# Antibody substitutions against a Conger conger CARD domain-containing protein

The target is a CARD domain-containing protein from Conger conger, possibly just one domain of it.

Target sequence: MAQHFIDRHRTALIQRVCDVTAILDRLLECGVVTQSGYDEIQAGNTKQDKMRKLLSGPIHSGGEIAKDALLEILQAQEPFLVEDLKPHKG

Starting antibody Fv, with heavy and light chains each numbered sequentially: VH: EVKLVESGEGLVKPGGSLKLSCAASGFTFSEAPMSWVRQTPEKRLDWVAYISGQLGRAYYADTVKGRFTISRDNARNTLYLQMSSLKSEDTAMYYCTRLGTFVPRGNKNVWGTGTTVTVSS VL: DIVMTQSQKFMSTSVGDRVSVTCKASQNIDDRLAWYQQKSGQSPKVVIYSASNRASGVPDRFTGSGSGTDFTLTISNVQSEDLAEYFCHQKYNDQSTFGGGTKLEIK

The two are predicted to dock like this:
Amino acid sequence: MAQHFIDRHRTALIQRVCDVTAILDRLLECGVVTQSGYDEIQAGNTKQDKMRKLLSGPIHSGGEIAKDALLEILQAQEPFLVEDLKPHKG
Amino acid sequence: EVKLVESGEGLVKPGGSLKLSCAASGFTFSEAPMSWVRQTPEKRLDWVAYISGQLGRAYYADTVKGRFTISRDNARNTLYLQMSSLKSEDTAMYYCTRLGTFVPRGNKNVWGTGTTVTVSS
Amino acid sequence: DIVMTQSQKFMSTSVGDRVSVTCKASQNIDDRLAWYQQKSGQSPKVVIYSASNRASGVPDRFTGSGSGTDFTLTISNVQSEDLAEYFCHQKYNDQSTFGGGTKLEIK
Repeated sequence: MAQHFIDRHRTALIQRVCDVTAILDRLLECGVVTQSGYDEIQAGNTKQDKMRKLLSGPIHSGGEIAKDALLEILQAQEPFLVEDLKPHKG
Repeated sequence: EVKLVESGEGLVKPGGSLKLSCAASGFTFSEAPMSWVRQTPEKRLDWVAYISGQLGRAYYADTVKGRFTISRDNARNTLYLQMSSLKSEDTAMYYCTRLGTFVPRGNKNVWGTGTTVTVSS
Repeated sequence: DIVMTQSQKFMSTSVGDRVSVTCKASQNIDDRLAWYQQKSGQSPKVVIYSASNRASGVPDRFTGSGSGTDFTLTISNVQSEDLAEYFCHQKYNDQSTFGGGTKLEIK
């Protein structure tokens, strides 16, 4: 079974995403994260905690469509991280 | 101003094919996930298909899976719905929609004006 | 598939009344529910998103409530322009479904 990029790289995304707030703002705008979900995630003490809450909560419950949205936002806002995590096919 | 305009209306016989188009303007089309939603003559709303923005990943309602193909041309700001093996149950007004990934905040959801597909003998 | 049930297809009311439209989901959808208003000859228009938030430009007489499986759209002080059909819509995961609709008639 093909695993989604977001699931495959869960640990790296938790450790390496820099601007969680910018990502949350975009996810709120497109509806992947509700206002109450946004507030709950922003209450996290660290970027890592916020990413864990995001991935385990609204991204998990939103299925493949939510993971697509997150990946597209990451491609725009964290392009070097996304490129670094992509498999190299030669 | 965000605008979605559908075209491709038609009367087709059961088993026939039809391709719908939707011209989009007023927003960055390539970043927006798009959907087709249809409204039957009985006024029921059925989600038909969804396509993500840049990734172009497609998702379908079970009732159309295998018969319909959603696609997009981001260079031309156009959304498509290729319909085949049409049935009388597919008779509806088809709306091109920008509903976001989920229900977006505020007035950001956009529905086109709709295009009619009639399947009858 | 997540089934959205609007048990009343028609509701009749008078100007100034309070009316409640109900919607029940076949499983928990958290607050990922919207209410749409469709007036005759028009495309649907969102009035409530995320179960309880009014869309921009929607009068404050429209309120949404509920979470999980039971949701309610309440229109207080009903006005003649509220004559429309009302649909609930869920988008919880990869599937999206609408309720069957409730047509509000003004006496």

Every structure here, and every gain, loss or tie, is a computational estimate.

## Step 1: heavy Q54I + heavy L55F + light R32Y

Q: Do heavy Q54I + heavy L55F + light R32Y tend to improve or spoil predicted binding?

A: They seem to do neither, so the starting antibody remains the working design. In CDR-H2, heavy I54 and F55 keep their backbone hydrogen bonds to target E72 and reach Q75, though F55 leaves D68. Light Y32 trades a hydrogen bond to target P58 for contact with T34. Heavy R57 loses its salt bridge to target E64, so gains and losses may cancel.

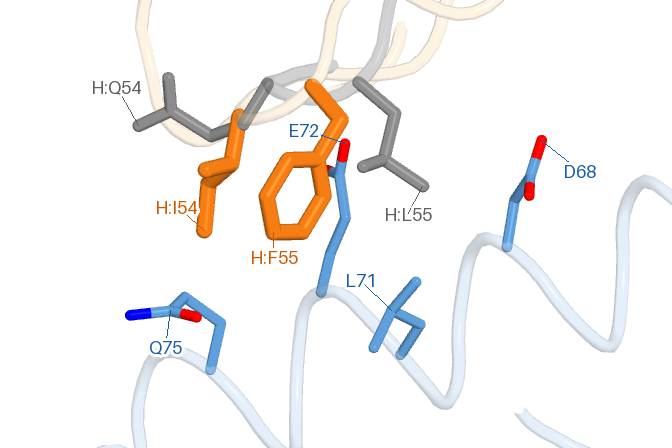
Heavy Q54I + L55F near target D68, L71, E72 and Q75, with old side chains gray, new ones orange and target residues blue. Dashes in these pictures mark polar contacts in a single prediction; the text counts only contacts that most of the models share.

## Step 2: heavy L55K + heavy G100S + heavy T101I

Q: Do heavy L55K + G100S + T101I leave predicted binding better or worse?

A: Far worse, with no reliable pose. Heavy L55 lies against target D68, L71 and E72, while heavy T101 in CDR-H3 meets V32, I65 and A69. Lysine may suit target L71 poorly, or serine may restrict the loop; the effects cannot be separated.

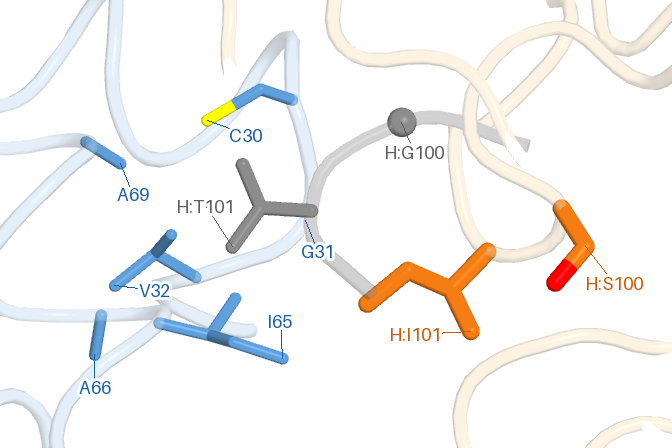
Heavy G100S + T101I overlaid on the earlier pose, near target C30, V32 and I65.

## Step 3: heavy G53K + heavy L55V

Q: What do heavy G53K + L55V do to the modelled interaction?

A: They loosen it greatly, leaving the pose uncertain. Heavy G53 hydrogen-bonds to target E72 through its backbone. Lysine may crowd that close approach despite its complementary charge, and the shorter valine may not reach target L71.

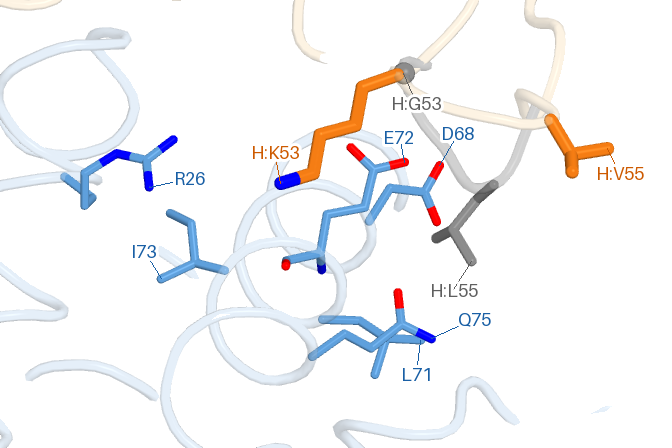
Heavy G53K + L55V overlaid on the earlier pose, near target D68, L71 and E72.

## Step 4: heavy Y50R + light N93A

Q: Do heavy Y50R + light N93A leave predicted affinity intact?

A: No, it drops sharply, and no dependable pose emerges. Heavy Y50 rests against target I65, which light N93 only grazes. Putting a charge beside that hydrophobic side chain is plausibly costly.

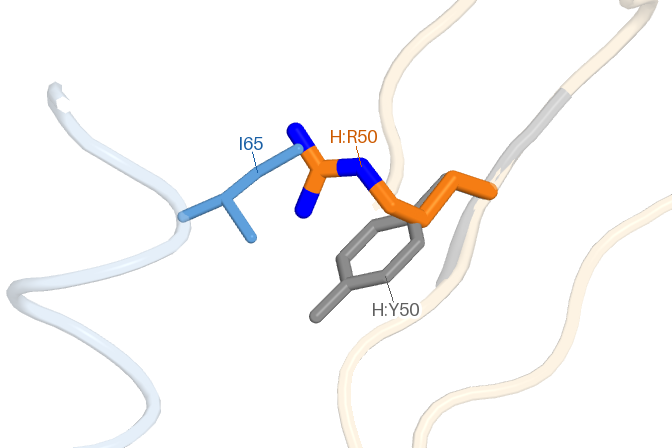
Heavy Y50R overlaid on the earlier pose, beside target I65.

## Step 5: heavy G53E + light D31Y + light Y92S

Q: Do heavy G53E + light D31Y + light Y92S damage the modelled interface?

A: Yes, binding likely suffers badly, and placement is uncertain. Heavy E53 could repel target E72. The light substitutions add bulk beside target T34 and remove the ring that meets S61, so any of them could contribute.

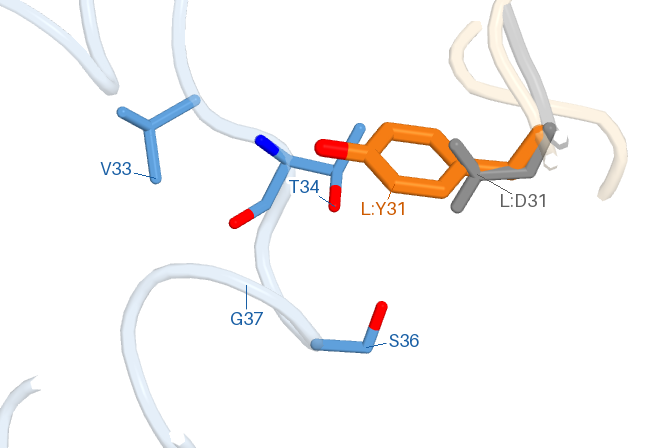
Light D31Y overlaid on the earlier pose, near target T34 and S36.

## Step 6: light N93L + light D94M

Q: Can light N93L + D94M be regarded as beneficial for predicted engagement?

A: No, they are highly detrimental and give no trustworthy pose. Light D94 in CDR-L3 hydrogen-bonds to the backbone of target E64 and I65, near the start of a helix. Aspartate suits such exposed amides, and methionine probably cannot replace it.

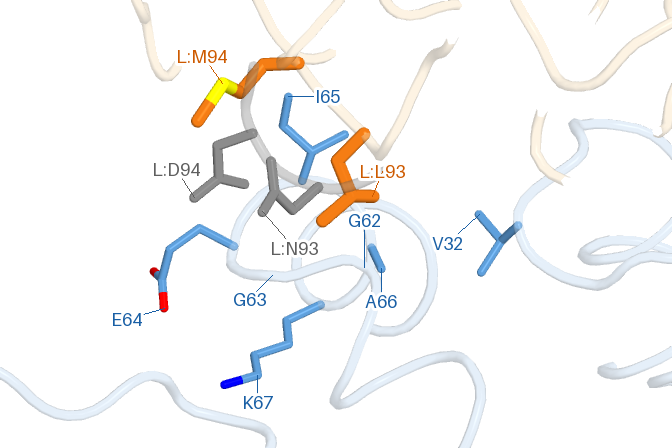
Light N93L + D94M overlaid on the earlier pose, near target G63, E64 and I65.

## Step 7: heavy Q54K + heavy R57K + heavy R105L

Q: Do heavy Q54K + R57K + R105L tend to improve or spoil predicted binding?

A: They tend to spoil it. Heavy K54 loses the backbone hydrogen bond to target E72, and heavy K57 bridges to D68 but no longer E64. Heavy L105 shifts to target E29, C30 and G31, giving up arginine's hydrogen bond to Q35. The lost polar contacts probably matter together.

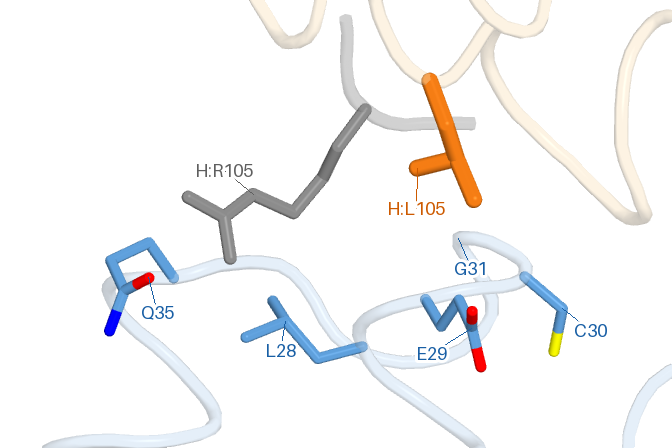
Heavy R105L near target L28, E29, C30, G31 and Q35.

## Step 8: heavy G53E + heavy L55M + light D94E

Q: Is predicted binding better or worse with heavy G53E + heavy L55M + light D94E?

A: Far worse, without a settled pose. Glutamate again faces target E72. Light E94 keeps its charge, but its extra length may misalign the hydrogen bonds to the target's E64 and I65 backbone.

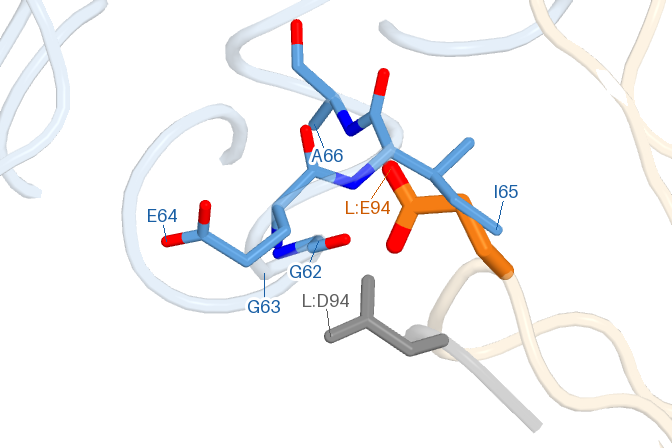
Light D94E overlaid on the earlier pose, near target G63, E64 and I65.

## Step 9: heavy G53H + heavy R57N

Q: What do heavy G53H + R57N do to the modelled interaction?

A: They loosen it. Heavy H53 fits against target E72 and hydrogen-bonds to it, but neutral heavy N57 replaces the salt bridges to E64 and D68 with a hydrogen bond to D68. Heavy T101 also loses target C30, V32 and I65. These losses apparently outweigh the histidine contact.

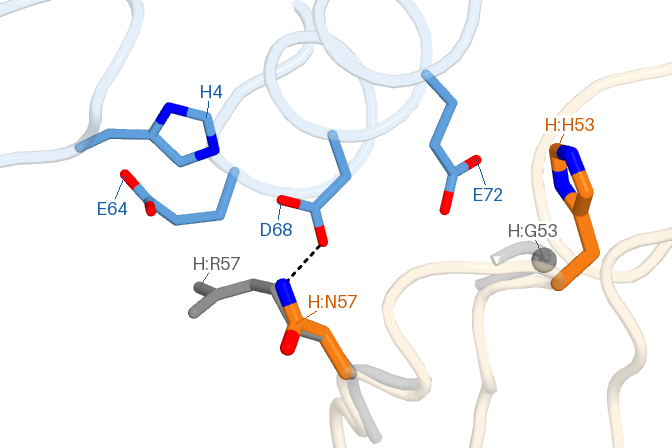
Heavy G53H + R57N near target E64, D68 and E72.

## Step 10: heavy G53N + light D31T

Q: Is predicted affinity intact after heavy G53N + light D31T?

A: No, it drops, and the pose is unresolved. Asparagine may crowd target E72, or threonine may alter the light CDR-L1 contact with target T34.

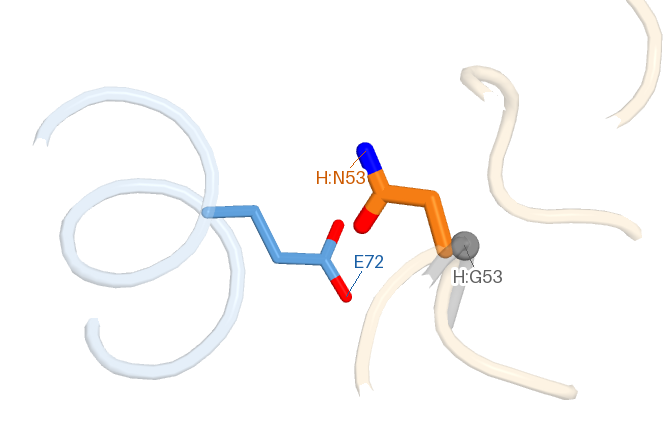
Heavy G53N overlaid on the earlier pose, beside target E72.

## Step 11: heavy Y59K + light D31L

Q: Are heavy Y59K + light D31L expected to damage the interface?

A: Yes, binding likely suffers greatly, with no convincing pose. Heavy Y59 covers target E64 and I65 while hydrogen-bonding to D68. Lysine matches the nearby acids but lacks the ring, and light L31 removes a polar group beside target T34.

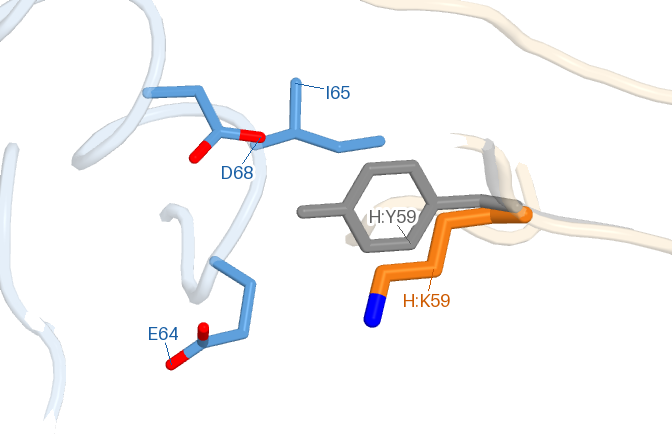
Heavy Y59K overlaid on the earlier pose, near target E64, I65 and D68.

## Step 12: heavy S52T + heavy G53A + heavy T101Y

Q: Can heavy S52T + G53A + T101Y be considered beneficial for predicted engagement?

A: Yes, and this becomes the working design. Heavy T52 now sits against target D68, and A53 keeps the backbone hydrogen bond to E72. Heavy Y101 retains target I65 but loses V32 and A69. The CDR-H3 backbone bonds to target C30 give way to one between heavy R105 and target E29. Small additions may fill space well, but no substitution earns individual credit.

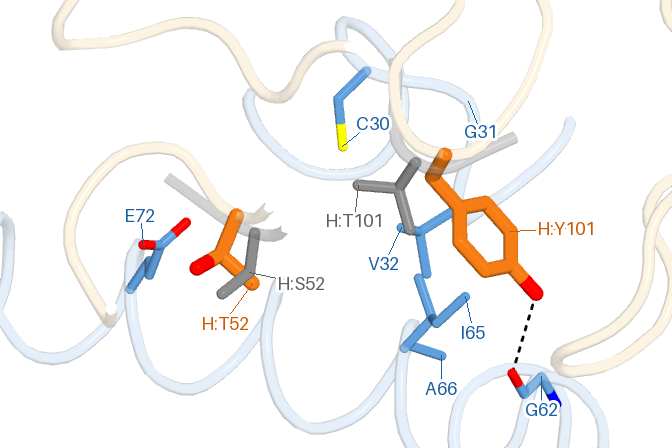
Heavy S52T + T101Y near target C30, V32, I65 and E72.

## Step 13: heavy Y59M + heavy P104S + heavy K108H

Q: Do heavy Y59M + P104S + K108H tend to improve or spoil predicted binding?

A: They spoil it severely, leaving no reliable pose. Methionine lacks the hydroxyl that heavy Y59 offers target D68. Serine may also relax CDR-H3 where heavy P104 meets target C30, whereas heavy K108 by now hardly reaches E29.

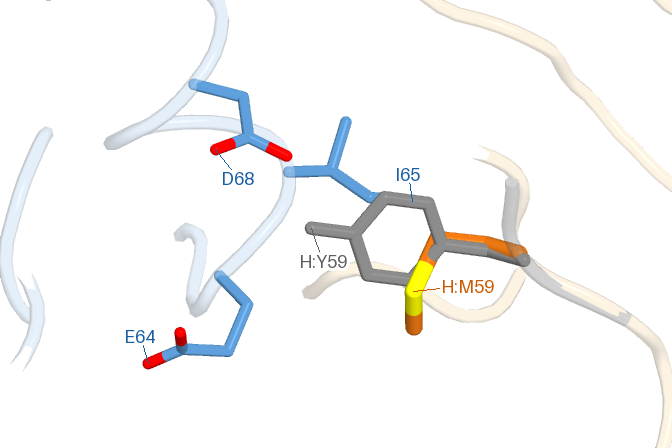
Heavy Y59M overlaid on the earlier pose, near target E64, I65 and D68.

## Step 14: heavy K108E + light D31S

Q: Do heavy K108E + light D31S leave predicted binding better or worse?

A: Worse. In the working design, light D31 hydrogen-bonds to target T34 and S36; the shorter serine only brushes T34. Heavy E108 stays at the edge of target E29, where like charges could add a penalty.

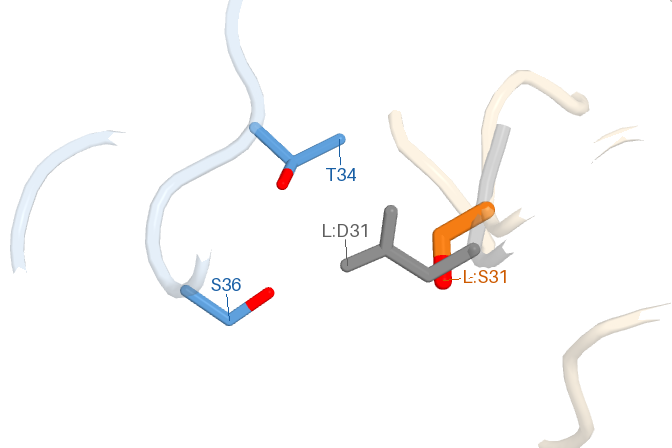
Light D31S near target T34 and S36.

## Step 15: heavy L55N + heavy Y101F

Q: What do heavy L55N + Y101F do to the modelled interaction?

A: They loosen it. Heavy N55 gains a hydrogen bond to target Q75 but abandons D68 and L71, suggesting that hydrophobic cover matters more. Heavy F101 still meets target I65, while light D31 loses its bond to S36.

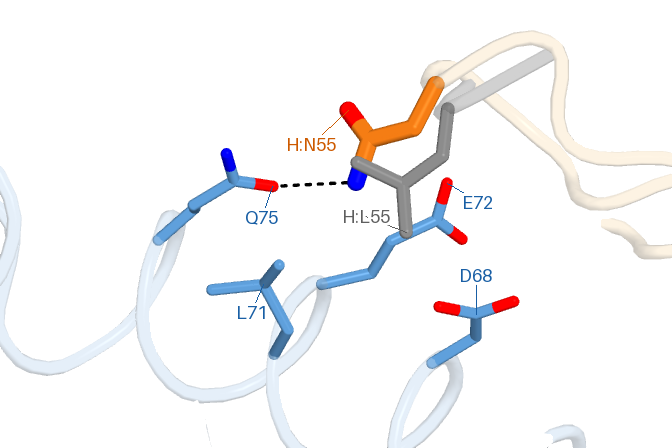
Heavy L55N near target D68, L71, E72 and Q75.

## Step 16: heavy P33A + light R32Y

Q: Do heavy P33A + light R32Y leave predicted affinity intact?

A: It actually increases, and both join the working design. Light Y32 keeps the hydrogen bond to the target's V32 backbone and lies against V32 and T34, giving up bonds to P58 and S61. Heavy position 33 in CDR-H1 has no steady target contact before or after, so any effect is probably indirect. Light R32Y was also part of the tie in step 1, so its value may depend on its companions.

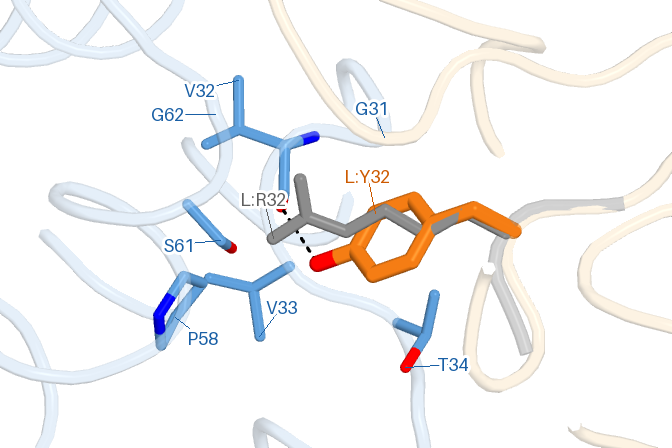
Light R32Y near target V32, T34, P58 and S61.

## Step 17: heavy T52Y + heavy V103M

Q: Do heavy T52Y + V103M damage the modelled interface?

A: Yes, binding likely suffers heavily, and the pose is uncertain. Tyrosine may be too large where heavy T52 meets target D68. Heavy V103 only skims target G31, so contacts say little about methionine there.

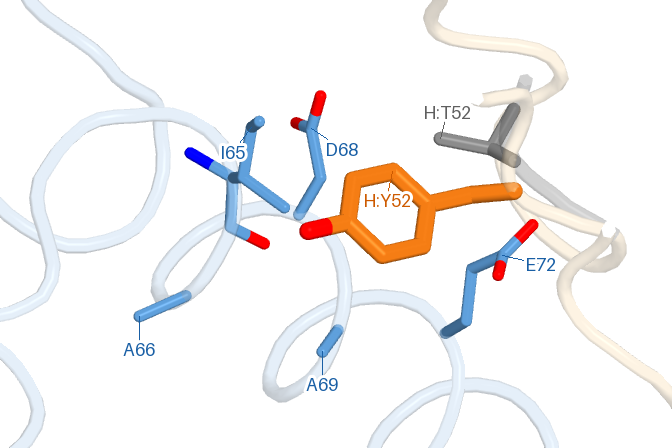
Heavy T52Y overlaid on the earlier pose, near target I65, D68 and E72.

## The final design and what the predictions favor

The best design comes from step 16 and carries heavy P33A + S52T + G53A + T101Y and light R32Y. Its predicted binding is far better than the start's, with moderate confidence in the interface.

Final sequence: VH: EVKLVESGEGLVKPGGSLKLSCAASGFTFSEAAMSWVRQTPEKRLDWVAYITAQLGRAYYADTVKGRFTISRDNARNTLYLQMSSLKSEDTAMYYCTRLGYFVPRGNKNVWGTGTTVTVSS VL: DIVMTQSQKFMSTSVGDRVSVTCKASQNIDDYLAWYQQKSGQSPKVVIYSASNRASGVPDRFTGSGSGTDFTLTISNVQSEDLAEYFCHQKYNDQSTFGGGTKLEIK

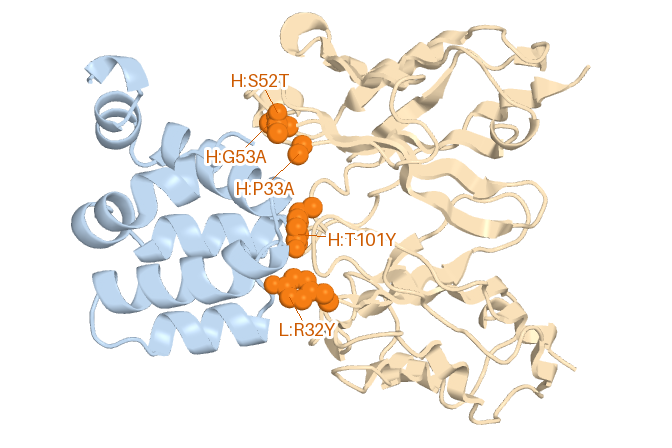
The final complex, with the target pale blue, the binder pale orange and changed side chains as orange spheres.

Because substitutions always came in groups, these preferences are inferences. Around target I65, the predictions favor aromatic side chains at heavy 50, 59 and 101, with light D94 bonding to the backbone. Along target D68, L71 and E72, they favor compact heavy T52 and A53, a sizeable hydrophobic residue at heavy 55 (leucine, with phenylalanine apparently tolerated), and heavy R57 and Y59 as polar partners for D68.

On the stretch from target L28 to S36, they favor heavy R105 beside L28 and E29, light Y32 against V32 and T34, and light D31 bonding to T34 and S36. They argue against bulk at heavy 52, anything larger than alanine at heavy 53, charge at heavy 50, polar residues at heavy 55, and replacing heavy Y59 or the aspartates at light 31 and 94.